# Designing a minibinder for Chloropicon uS7c

The target is small ribosomal subunit protein uS7c from Chloropicon.

Target sequence: MPRKKSARTLKREVKPDPVFQSVTIQALVNHVLKNGKKRLAYRIVYGAMEQIETQTEQSPLEIVEKAIQNATPSTLVKAKRVRGSTYQTPNTLDPQRGRSFAIRWILQSARSRAGKGMVSKLSQELLDASRQLGGAVKRRDEMHRMAESNRRN

Starting minibinder: EEEEEEEEEEEENEQNELLDVILGYFRRLLRRLRRRFRRLGRASVRVLRRAIRYIRRVLKNTTNRKRRRAFRRVLRLFRRLLRAVERRLRQ

Co-folded model of the target and the binder:
């Protein structure tokens, strides 16, 4: 049964989703979540996964995992201020932080898509990302190019 | 005391609503797979086995009697479809 003790600390850890038992899917749900509407967040993510399954006839979990993997950066540039000047400095990310960026970029790109309904926009962005396309992968590639161009050794 | 009882009731309602979302997902998946029956191959066997595994896990953690009955019915239908697909693929 639920406990109240240390709930603040436990809330920082992501529990797996109830259908696929995937921390990744739960993280996606948590990022979709608005105004405490958990049911809506789950309907959006599971609805997008349903559209992916309908369109591809493949495991939607595998498609979503591939999409996030493809959008995951290993390096970003970070603005660093030295003596009043601002420089772009390469910053290597651990895999978990990289996955968080991928999820945010996927949702941002999905939201900016033309069309109706978050379910369809999210499913299309996930499909595109799984194929190395779409706005999230584009954003990851841009960050990698910036990081490479600013590397000094 | 009253806040704790309200929190437990709200958590139970949220869990039941989530179970309804999950049940809907699997019912719709089952309908789609039945419509595609003649096209189902080895990849579909993997999808069916995963669905059965997921539903069994949901049942293990669900206490609501009405929802347990609904999930058991859906589980039976997934198993029946899996057996039918496996029979067809052996031919």
């Amino acid at each position: 049964m639920p406990r109240k003790k240390s709930a603040r600390t436990l809330k920082r850890e992501v529990k797996p989703d109830p259908v696929f038992q995937s921390v990744t899917i739960q993280a996606l749900v948590n990022h979709v979540l608005k105004n405490g509407k958990k049911r809506l967040a789950y309907r959006i993510v599971y609805g997008a996964m349903e559209q992916i399954e309908t369109q591809t006839e493949q495991s939607p979990l595998e498609i979503v995992e591939k999409a996030i993997q493809n959008a995951t950066p290993s390096t970003l540039v970070k603005a660093k201020r030295v003596r009043g000047s601002t420089y772009q400095t390469p910053n290597t990310l651990d895999p978990q932080r990289g996955r968080s960026f991928a999820i945010r970029w996927i949702l941002q790109s999905a939201r900016s898509r033309a069309g109706k309904g978050m379910v369809s926009k999210l499913s299309q962005e996930l499909l595109d990302a799984s194929r190395q396309l779409g706005g999230a992968v584009k954003r990851r590639d841009e960050m990698h190019r910036m990081a490479e161009s600013n590397r000094r050794n | 005391e009253e806040e704790e009882e309200e929190e437990e009731e709200e958590e139970e309602n949220e869990q039941n609503e989530l179970l309804d979302v999950i049940l809907g997902y699997f019912r719709r998946l089952l309908r789609r797979l039945r419509r595609r029956f003649r096209r189902l191959g080895r990849a579909s066997v993997r999808v069916l086995r995963r669905a059965i595994r997921y539903i069994r896990r949901v049942l293990k953690n669900t206490t609501n009697r009405k929802r347990r009955r609904a999930f058991r019915r859906v589980l039976r239908l997934f198993r029946r479809l899996l057996r039918a697909v496996e029979r067809r693929l052996r031919q």

Every structure and every verdict on binding here comes from computation, not from experiment.

## Where helices 1 and 2 meet the target

The first variant changes leucine 29 to isoleucine in the binder's helix 1, where the leucine rests against the target's Glu53. The predicted effect is strongly positive, and this becomes the best design so far.

Ile29 lies against the target's Glu50 instead. Binder residues Ile22 and Tyr25 now reach the target's Tyr46, and Val21 reaches its Tyr42, although Arg28 and Arg36 give up salt bridges to its Glu50 and Glu53. Isoleucine branches closer to the backbone, which may seat the helix better against those aromatic rings.

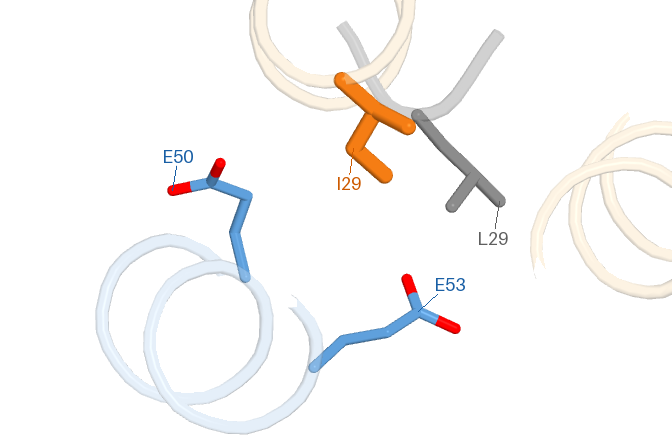
Leucine 29 to isoleucine near the target's Glu50 and Glu53, with the old side chain gray, the new one orange and target residues blue. Dashes in these pictures mark polar contacts in a single prediction; the discussion ignores those that don't recur across predictions.

Next come leucine 18 to aspartate in helix 1 and alanine 43 to glycine in helix 2. The leucine touches the target's Pro18 and Tyr42, and the alanine its Glu57. By the model, this variant is far less likely to bind.

The pose shifts, Asp18 keeps only the proline contact, and Gly43 has no stable partner. A charge placed against nonpolar rings is a plausible cause, though the pair doesn't isolate it.

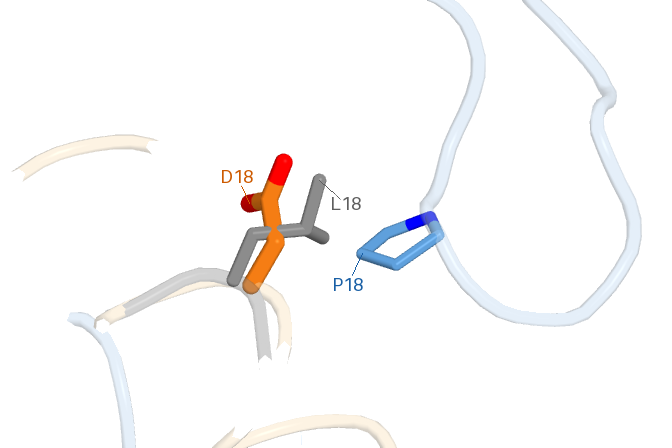
Leucine 18 to aspartate beside the target's Pro18, with the old binder overlaid on the new pose.

In helix 2, serine 44 to glycine is paired with tyrosine 54 to arginine. The serine grazes the target's Glu57, while the tyrosine lies on its Val19 and Phe20. The predicted effect is positive, and both mutations are kept.

Each new residue has the same partners as the old one, so the contacts don't explain the gain. Arginine's long stem can cover nonpolar groups, and its charge may suit the acidic surface nearby, but either mutation could be responsible.

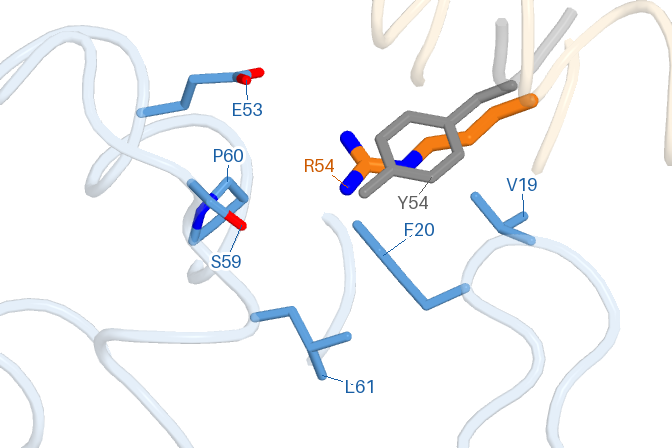
Tyrosine 54 to arginine near the target's Val19, Phe20 and Glu53.

## Along helix 1

The next variant combines glutamate 14 to leucine with valine 21 to leucine. The glutamate forms a salt bridge with the target's Lys38, and the valine nestles against its Arg39, Tyr42 and Arg43. Here the predicted effect is strongly negative.

Leu14 touches the lysine but cannot pair with its charge, and Leu21 only skims the valine's partners. The binder's Ile29 and Val58 lose contacts too. The missing charge, a poor fit for the longer side chain at 21, or both may be to blame.

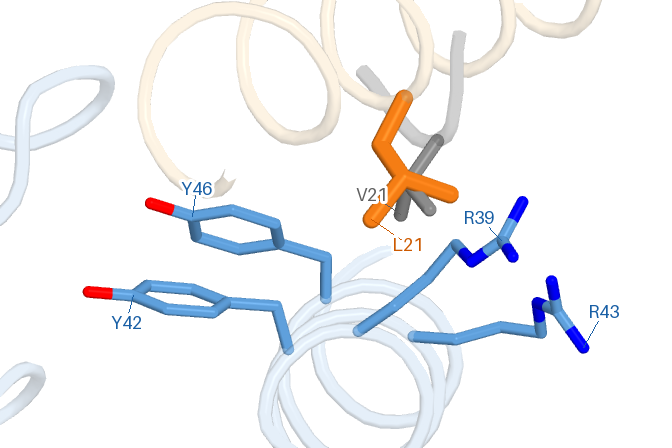
Valine 21 to leucine facing the target's Arg39, Tyr42, Arg43 and Tyr46.

Tyrosine 25 to phenylalanine comes with arginine 32 to lysine. The tyrosine sits against the target's Tyr46 and Glu50, while the arginine forms a salt bridge with that glutamate and a hydrogen bond with the target's Thr54. The result is more likely to bind, by the model, and takes over as the best design so far.

Phe25 adds a contact with the target's Phe20, and Lys32 keeps the salt bridge. The binder's Ile29 now touches the target's Thr54, and Arg36 hydrogen-bonds to that threonine's backbone. Dropping the hydroxyl may suit the aromatic surroundings, though the lysine could also contribute.

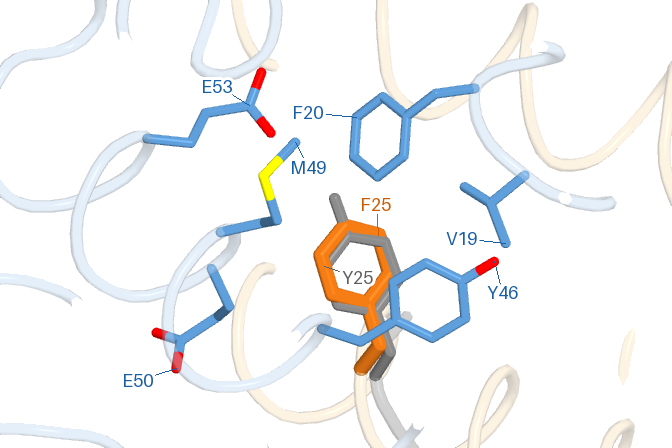
Tyrosine 25 to phenylalanine among the target's Phe20, Tyr46 and Glu50.

Then come valine 21 to serine and isoleucine 29 to histidine. The valine contacts the target's Tyr42 and Arg43, and the isoleucine its Glu50 and Thr54. The model rates this variant much less likely to bind.

It cannot place the binder with any confidence, so there are no new contacts to read. Making both positions polar probably removes too much of the helix's nonpolar surface.

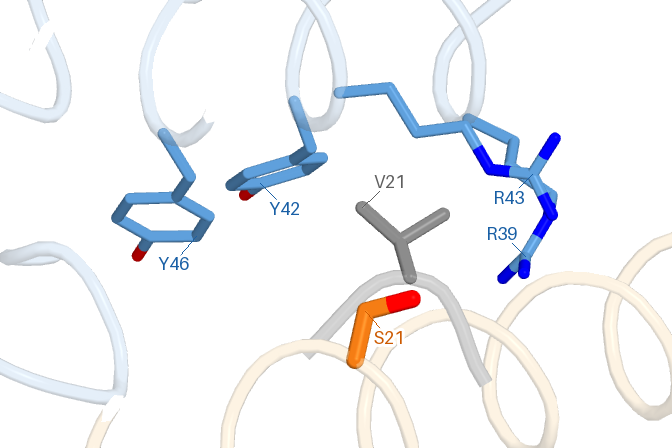
Valine 21 to serine, shown with the target's Arg39, Tyr42, Arg43 and Tyr46.

## Around the target's Glu50, Glu53 and Glu57

Back in helix 2, a variant joins alanine 43 to methionine with arginine 50 to phenylalanine. The alanine touches the target's Glu57. The arginine forms a salt bridge with the target's Glu53, hydrogen-bonds to the backbone of its Glu57 and Gln58, and leans on its Ser59. The predicted effect is large and negative.

Met43 finds no lasting contact, and Phe50 lies against the target's Phe20. Helix 1 gains contacts with the target's Val19 but loses others with its Tyr46, Glu50 and Thr54. A phenyl ring cannot replace arginine's polar bonds, which is the likelier explanation, although methionine may share the blame.

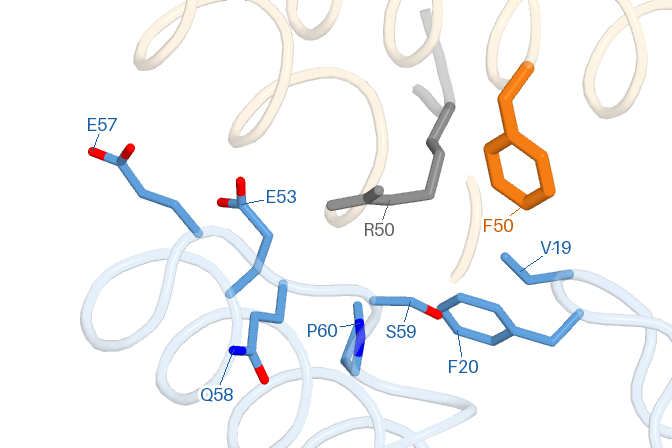
Arginine 50 to phenylalanine near the target's Phe20, Glu53, Glu57 and Gln58.

Phenylalanine 25 to methionine replaces the ring that meets the target's Phe20, Tyr46 and Glu50. The predicted effect is about neutral, and phenylalanine stays.

Met25 still reaches the tyrosine and glutamate, while missing Phe20, and the binder's Ile22 slips off the target's Pro18. A sizeable nonpolar side chain seems to be enough here, with or without a ring.

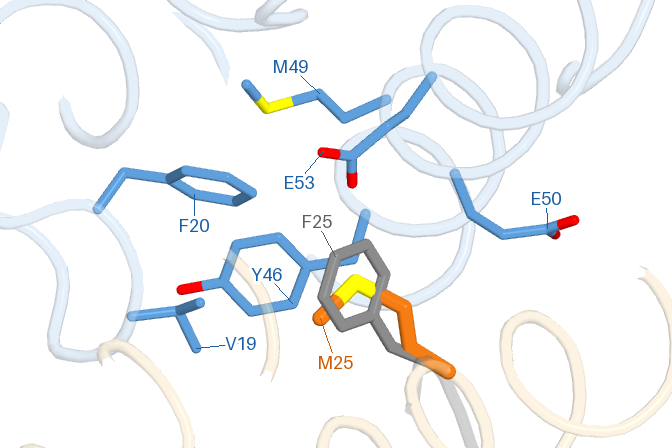
Phenylalanine 25 to methionine beside the target's Phe20, Tyr46 and Glu50.

Alanine 43 to glycine now appears alone, removing the methyl group next to the target's Glu57. By the model, binding is about as likely as before, and the mutation is not kept.

Gly43 only brushes the glutamate, so the methyl apparently adds little. This points toward Asp18 as the problem in the earlier pair, although the surrounding design has since changed.

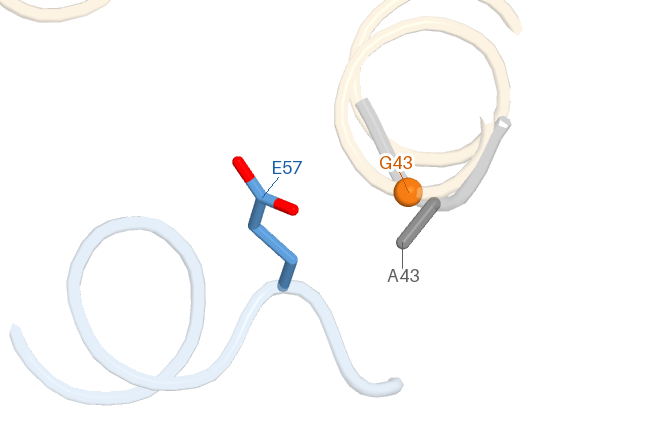
Alanine 43 to glycine next to the target's Glu57.

Arginine 36 to asparagine shortens a helix 1 side chain that hydrogen-bonds to the backbone of the target's Thr54 and forms a salt bridge with its Glu57. The prediction hardly moves, so arginine remains.

Asn36 has no stable contact, and a hydrogen bond from the binder's Gly44 backbone to that glutamate also disappears. These bonds may be worth little because water competes for them at the interface's edge.

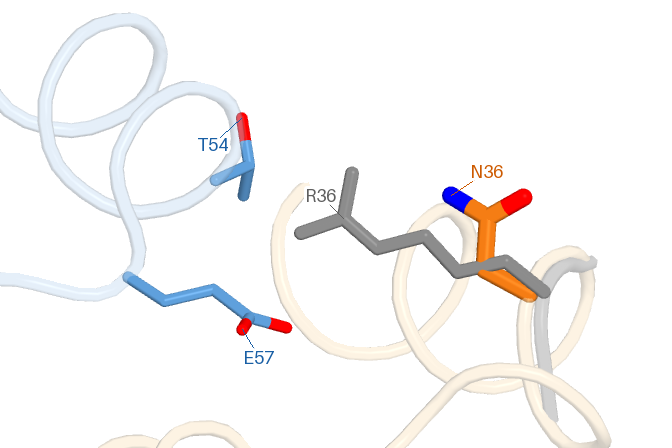
Arginine 36 to asparagine near the target's Thr54 and Glu57.

Arginine 28 to lysine alters a helix 1 residue that lies along the target's Glu50 and forms a salt bridge with it. This variant is about as likely to bind, by the model, and is set aside.

Lys28 keeps the contact without the salt bridge. The binder's Lys32 may already supply the charge that this glutamate needs.

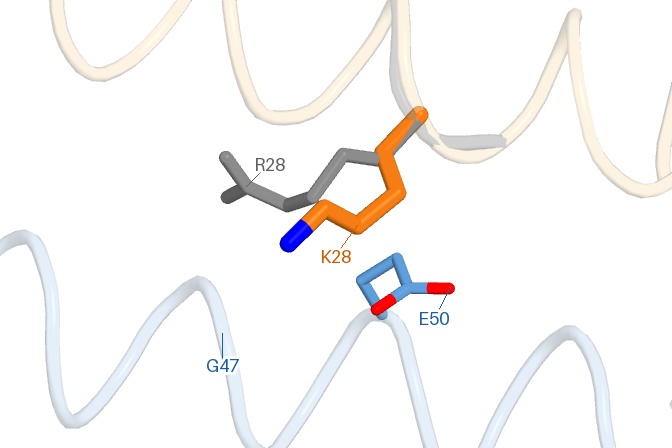
Arginine 28 to lysine by the target's Gly47 and Glu50.

Alanine 43 to asparagine puts a polar group where the methyl meets the target's Glu57. The predicted effect is negligible, and the best design so far keeps its alanine.

Asn43 rests against the same glutamate. With glycine, alanine and asparagine faring alike, the position seems undemanding.

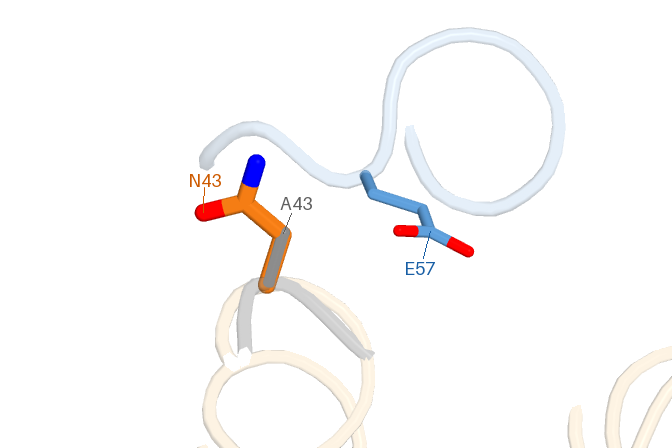
Asparagine in place of alanine 43, alongside the target's Glu57.

## Helix 2 and the outskirts

Glutamate 17 to threonine in helix 1 accompanies arginine 57 to lysine in helix 2. The glutamate just brushes the target's Arg39, and the arginine lies against its Gln21. Together, their predicted effect is negative.

Thr17 makes firmer contact with the target's Arg39, while Lys57 nearly loses its Gln21. Elsewhere, the binder's Ile29 comes away from the target's Thr54, and polar bonds from Arg28 and Gly44 vanish. The cost could come from removing a negative charge near a basic patch, or from lysine's shorter reach.

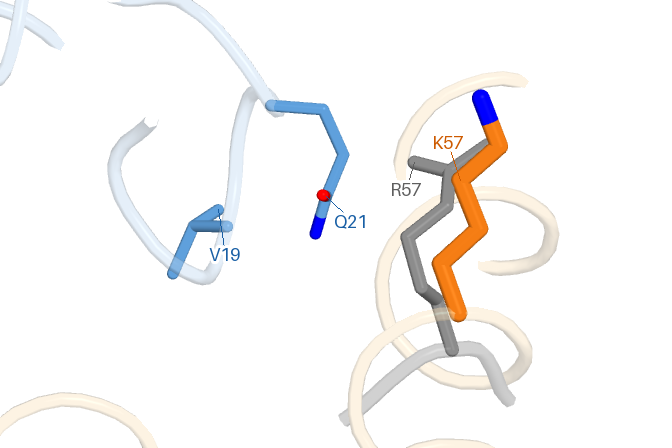
Arginine 57 to lysine near the target's Val19 and Gln21.

Another variant makes valine 47 to lysine and arginine 50 to tryptophan, both in helix 2. The valine sits against the target's Glu53 and Glu57, and the arginine bonds to its Glu53 and the backbone of its Glu57 and Gln58. By the model, the binder becomes far less likely to bind.

Lys47 forms a salt bridge with the target's Glu53, but Trp50 settles on its Val19 and Phe20 and the pose shifts. The binder's Ile22 loses the target's Tyr46, and Ile29 loses its Glu50 and Thr54. This resembles the Phe50 variant, suggesting that a ring here draws the binder out of position, though neither ring is tested alone.

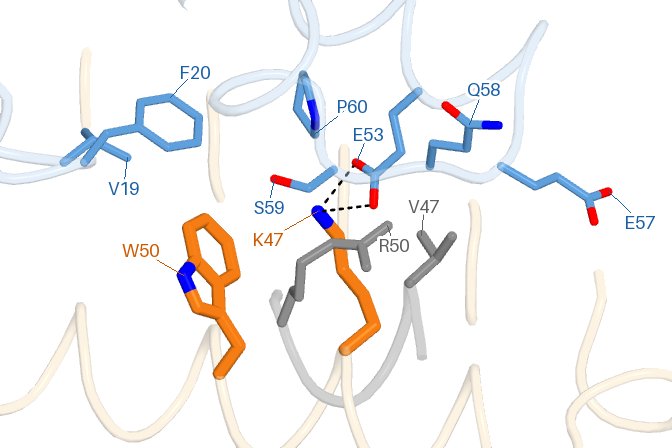
Arginine 50 to tryptophan and valine 47 to lysine near the target's Val19, Phe20, Glu53 and Glu57.

Alanine 43 to methionine returns, this time with arginine 54 to histidine. The alanine touches the target's Glu57. The arginine covers its Val19 and Phe20 and, in the best design so far, also forms a salt bridge with its Glu53. The predicted effect is negative.

Met43 retains the glutamate contact. His54 stays on the nonpolar pair and hydrogen-bonds to the valine's backbone, but the salt bridge is gone. Losing the long, charged side chain may explain the drop, although methionine's share is unknown.

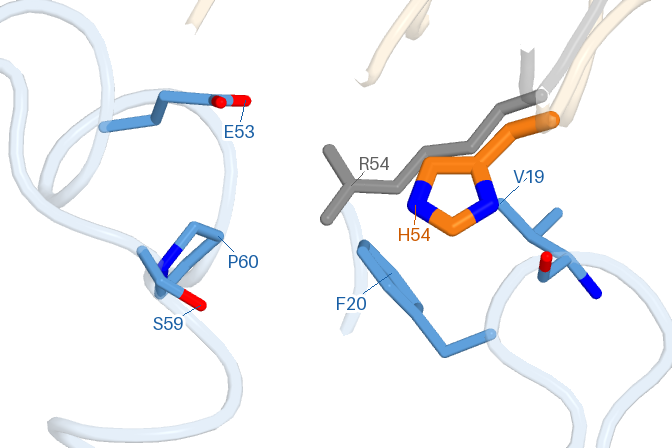
Arginine 54 to histidine beside the target's Val19, Phe20 and Glu53.

In helix 3, arginine 65 to alanine is combined with glutamate 86 to leucine. Neither original residue has a stable contact with the target. The model sees essentially no change in the likelihood of binding, and neither mutation is kept.

The replacements make no stable contacts either, probably because this helix lies away from the interface.

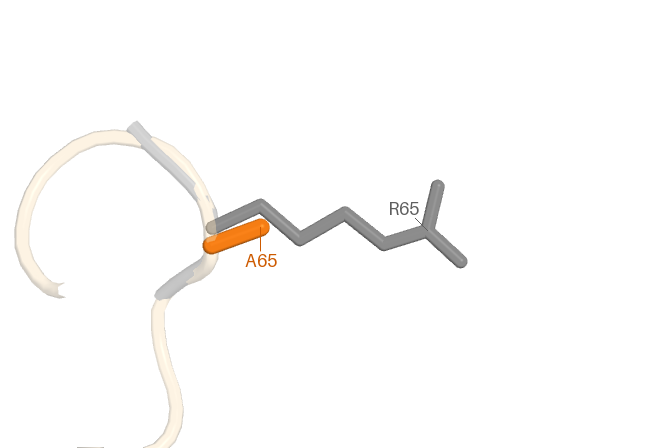
Arginine 65 to alanine, with no target residue close enough to draw.

## What this target wants from a binder

The best design overall carries leucine 29 to isoleucine, serine 44 to glycine, tyrosine 54 to arginine, tyrosine 25 to phenylalanine and arginine 32 to lysine. By the model, it is far more likely to bind than the starting design, and its interface is predicted with confidence.

Final sequence: EEEEEEEEEEEENEQNELLDVILGFFRRILRKLRRRFRRLGRAGVRVLRRAIRRIRRVLKNTTNRKRRRAFRRVLRLFRRLLRAVERRLRQ

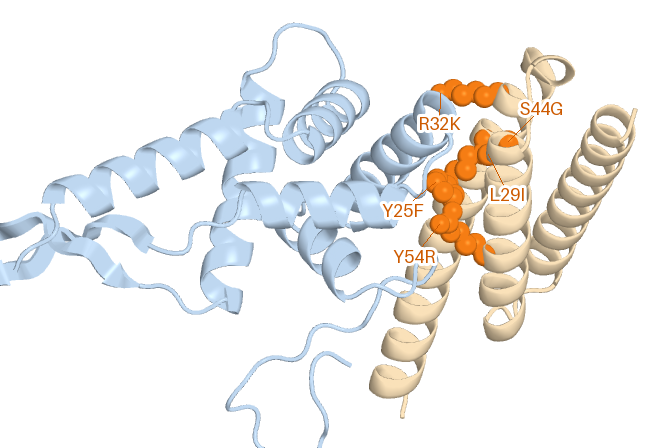
The final complex, with the target pale blue, the binder pale orange and side chains that differ from the start shown as orange spheres.

The predictions favor a nonpolar stripe on the binder's helix 1, made of Leu18, Val21, Ile22, Phe25 and Ile29. It covers the target's Pro18, Val19, Phe20, Tyr42 and Tyr46 and continues to its Glu50 and Thr54. Shape matters: isoleucine at 29 is the only gain traced to a single mutation, while position 25 accepts methionine as readily as phenylalanine.

Around that stripe, the model favors matching charges. The binder's Glu14 meets the target's Lys38, and Lys32 meets its Glu50. On helix 2, Arg50 and Arg54 both pair with the target's Glu53, with Arg50 also holding the loop backbone and Arg54 covering the target's Val19 and Phe20. Binder positions 28, 36 and 43, along with 65 and 86 on helix 3, tolerate some change.

The predictions argue against polar residues in the stripe, a longer side chain at 21, rings at 50 or 54, and giving up Glu14, Glu17 or Arg57. These warnings all come from paired mutations, so each is less certain than the outcome of its pair.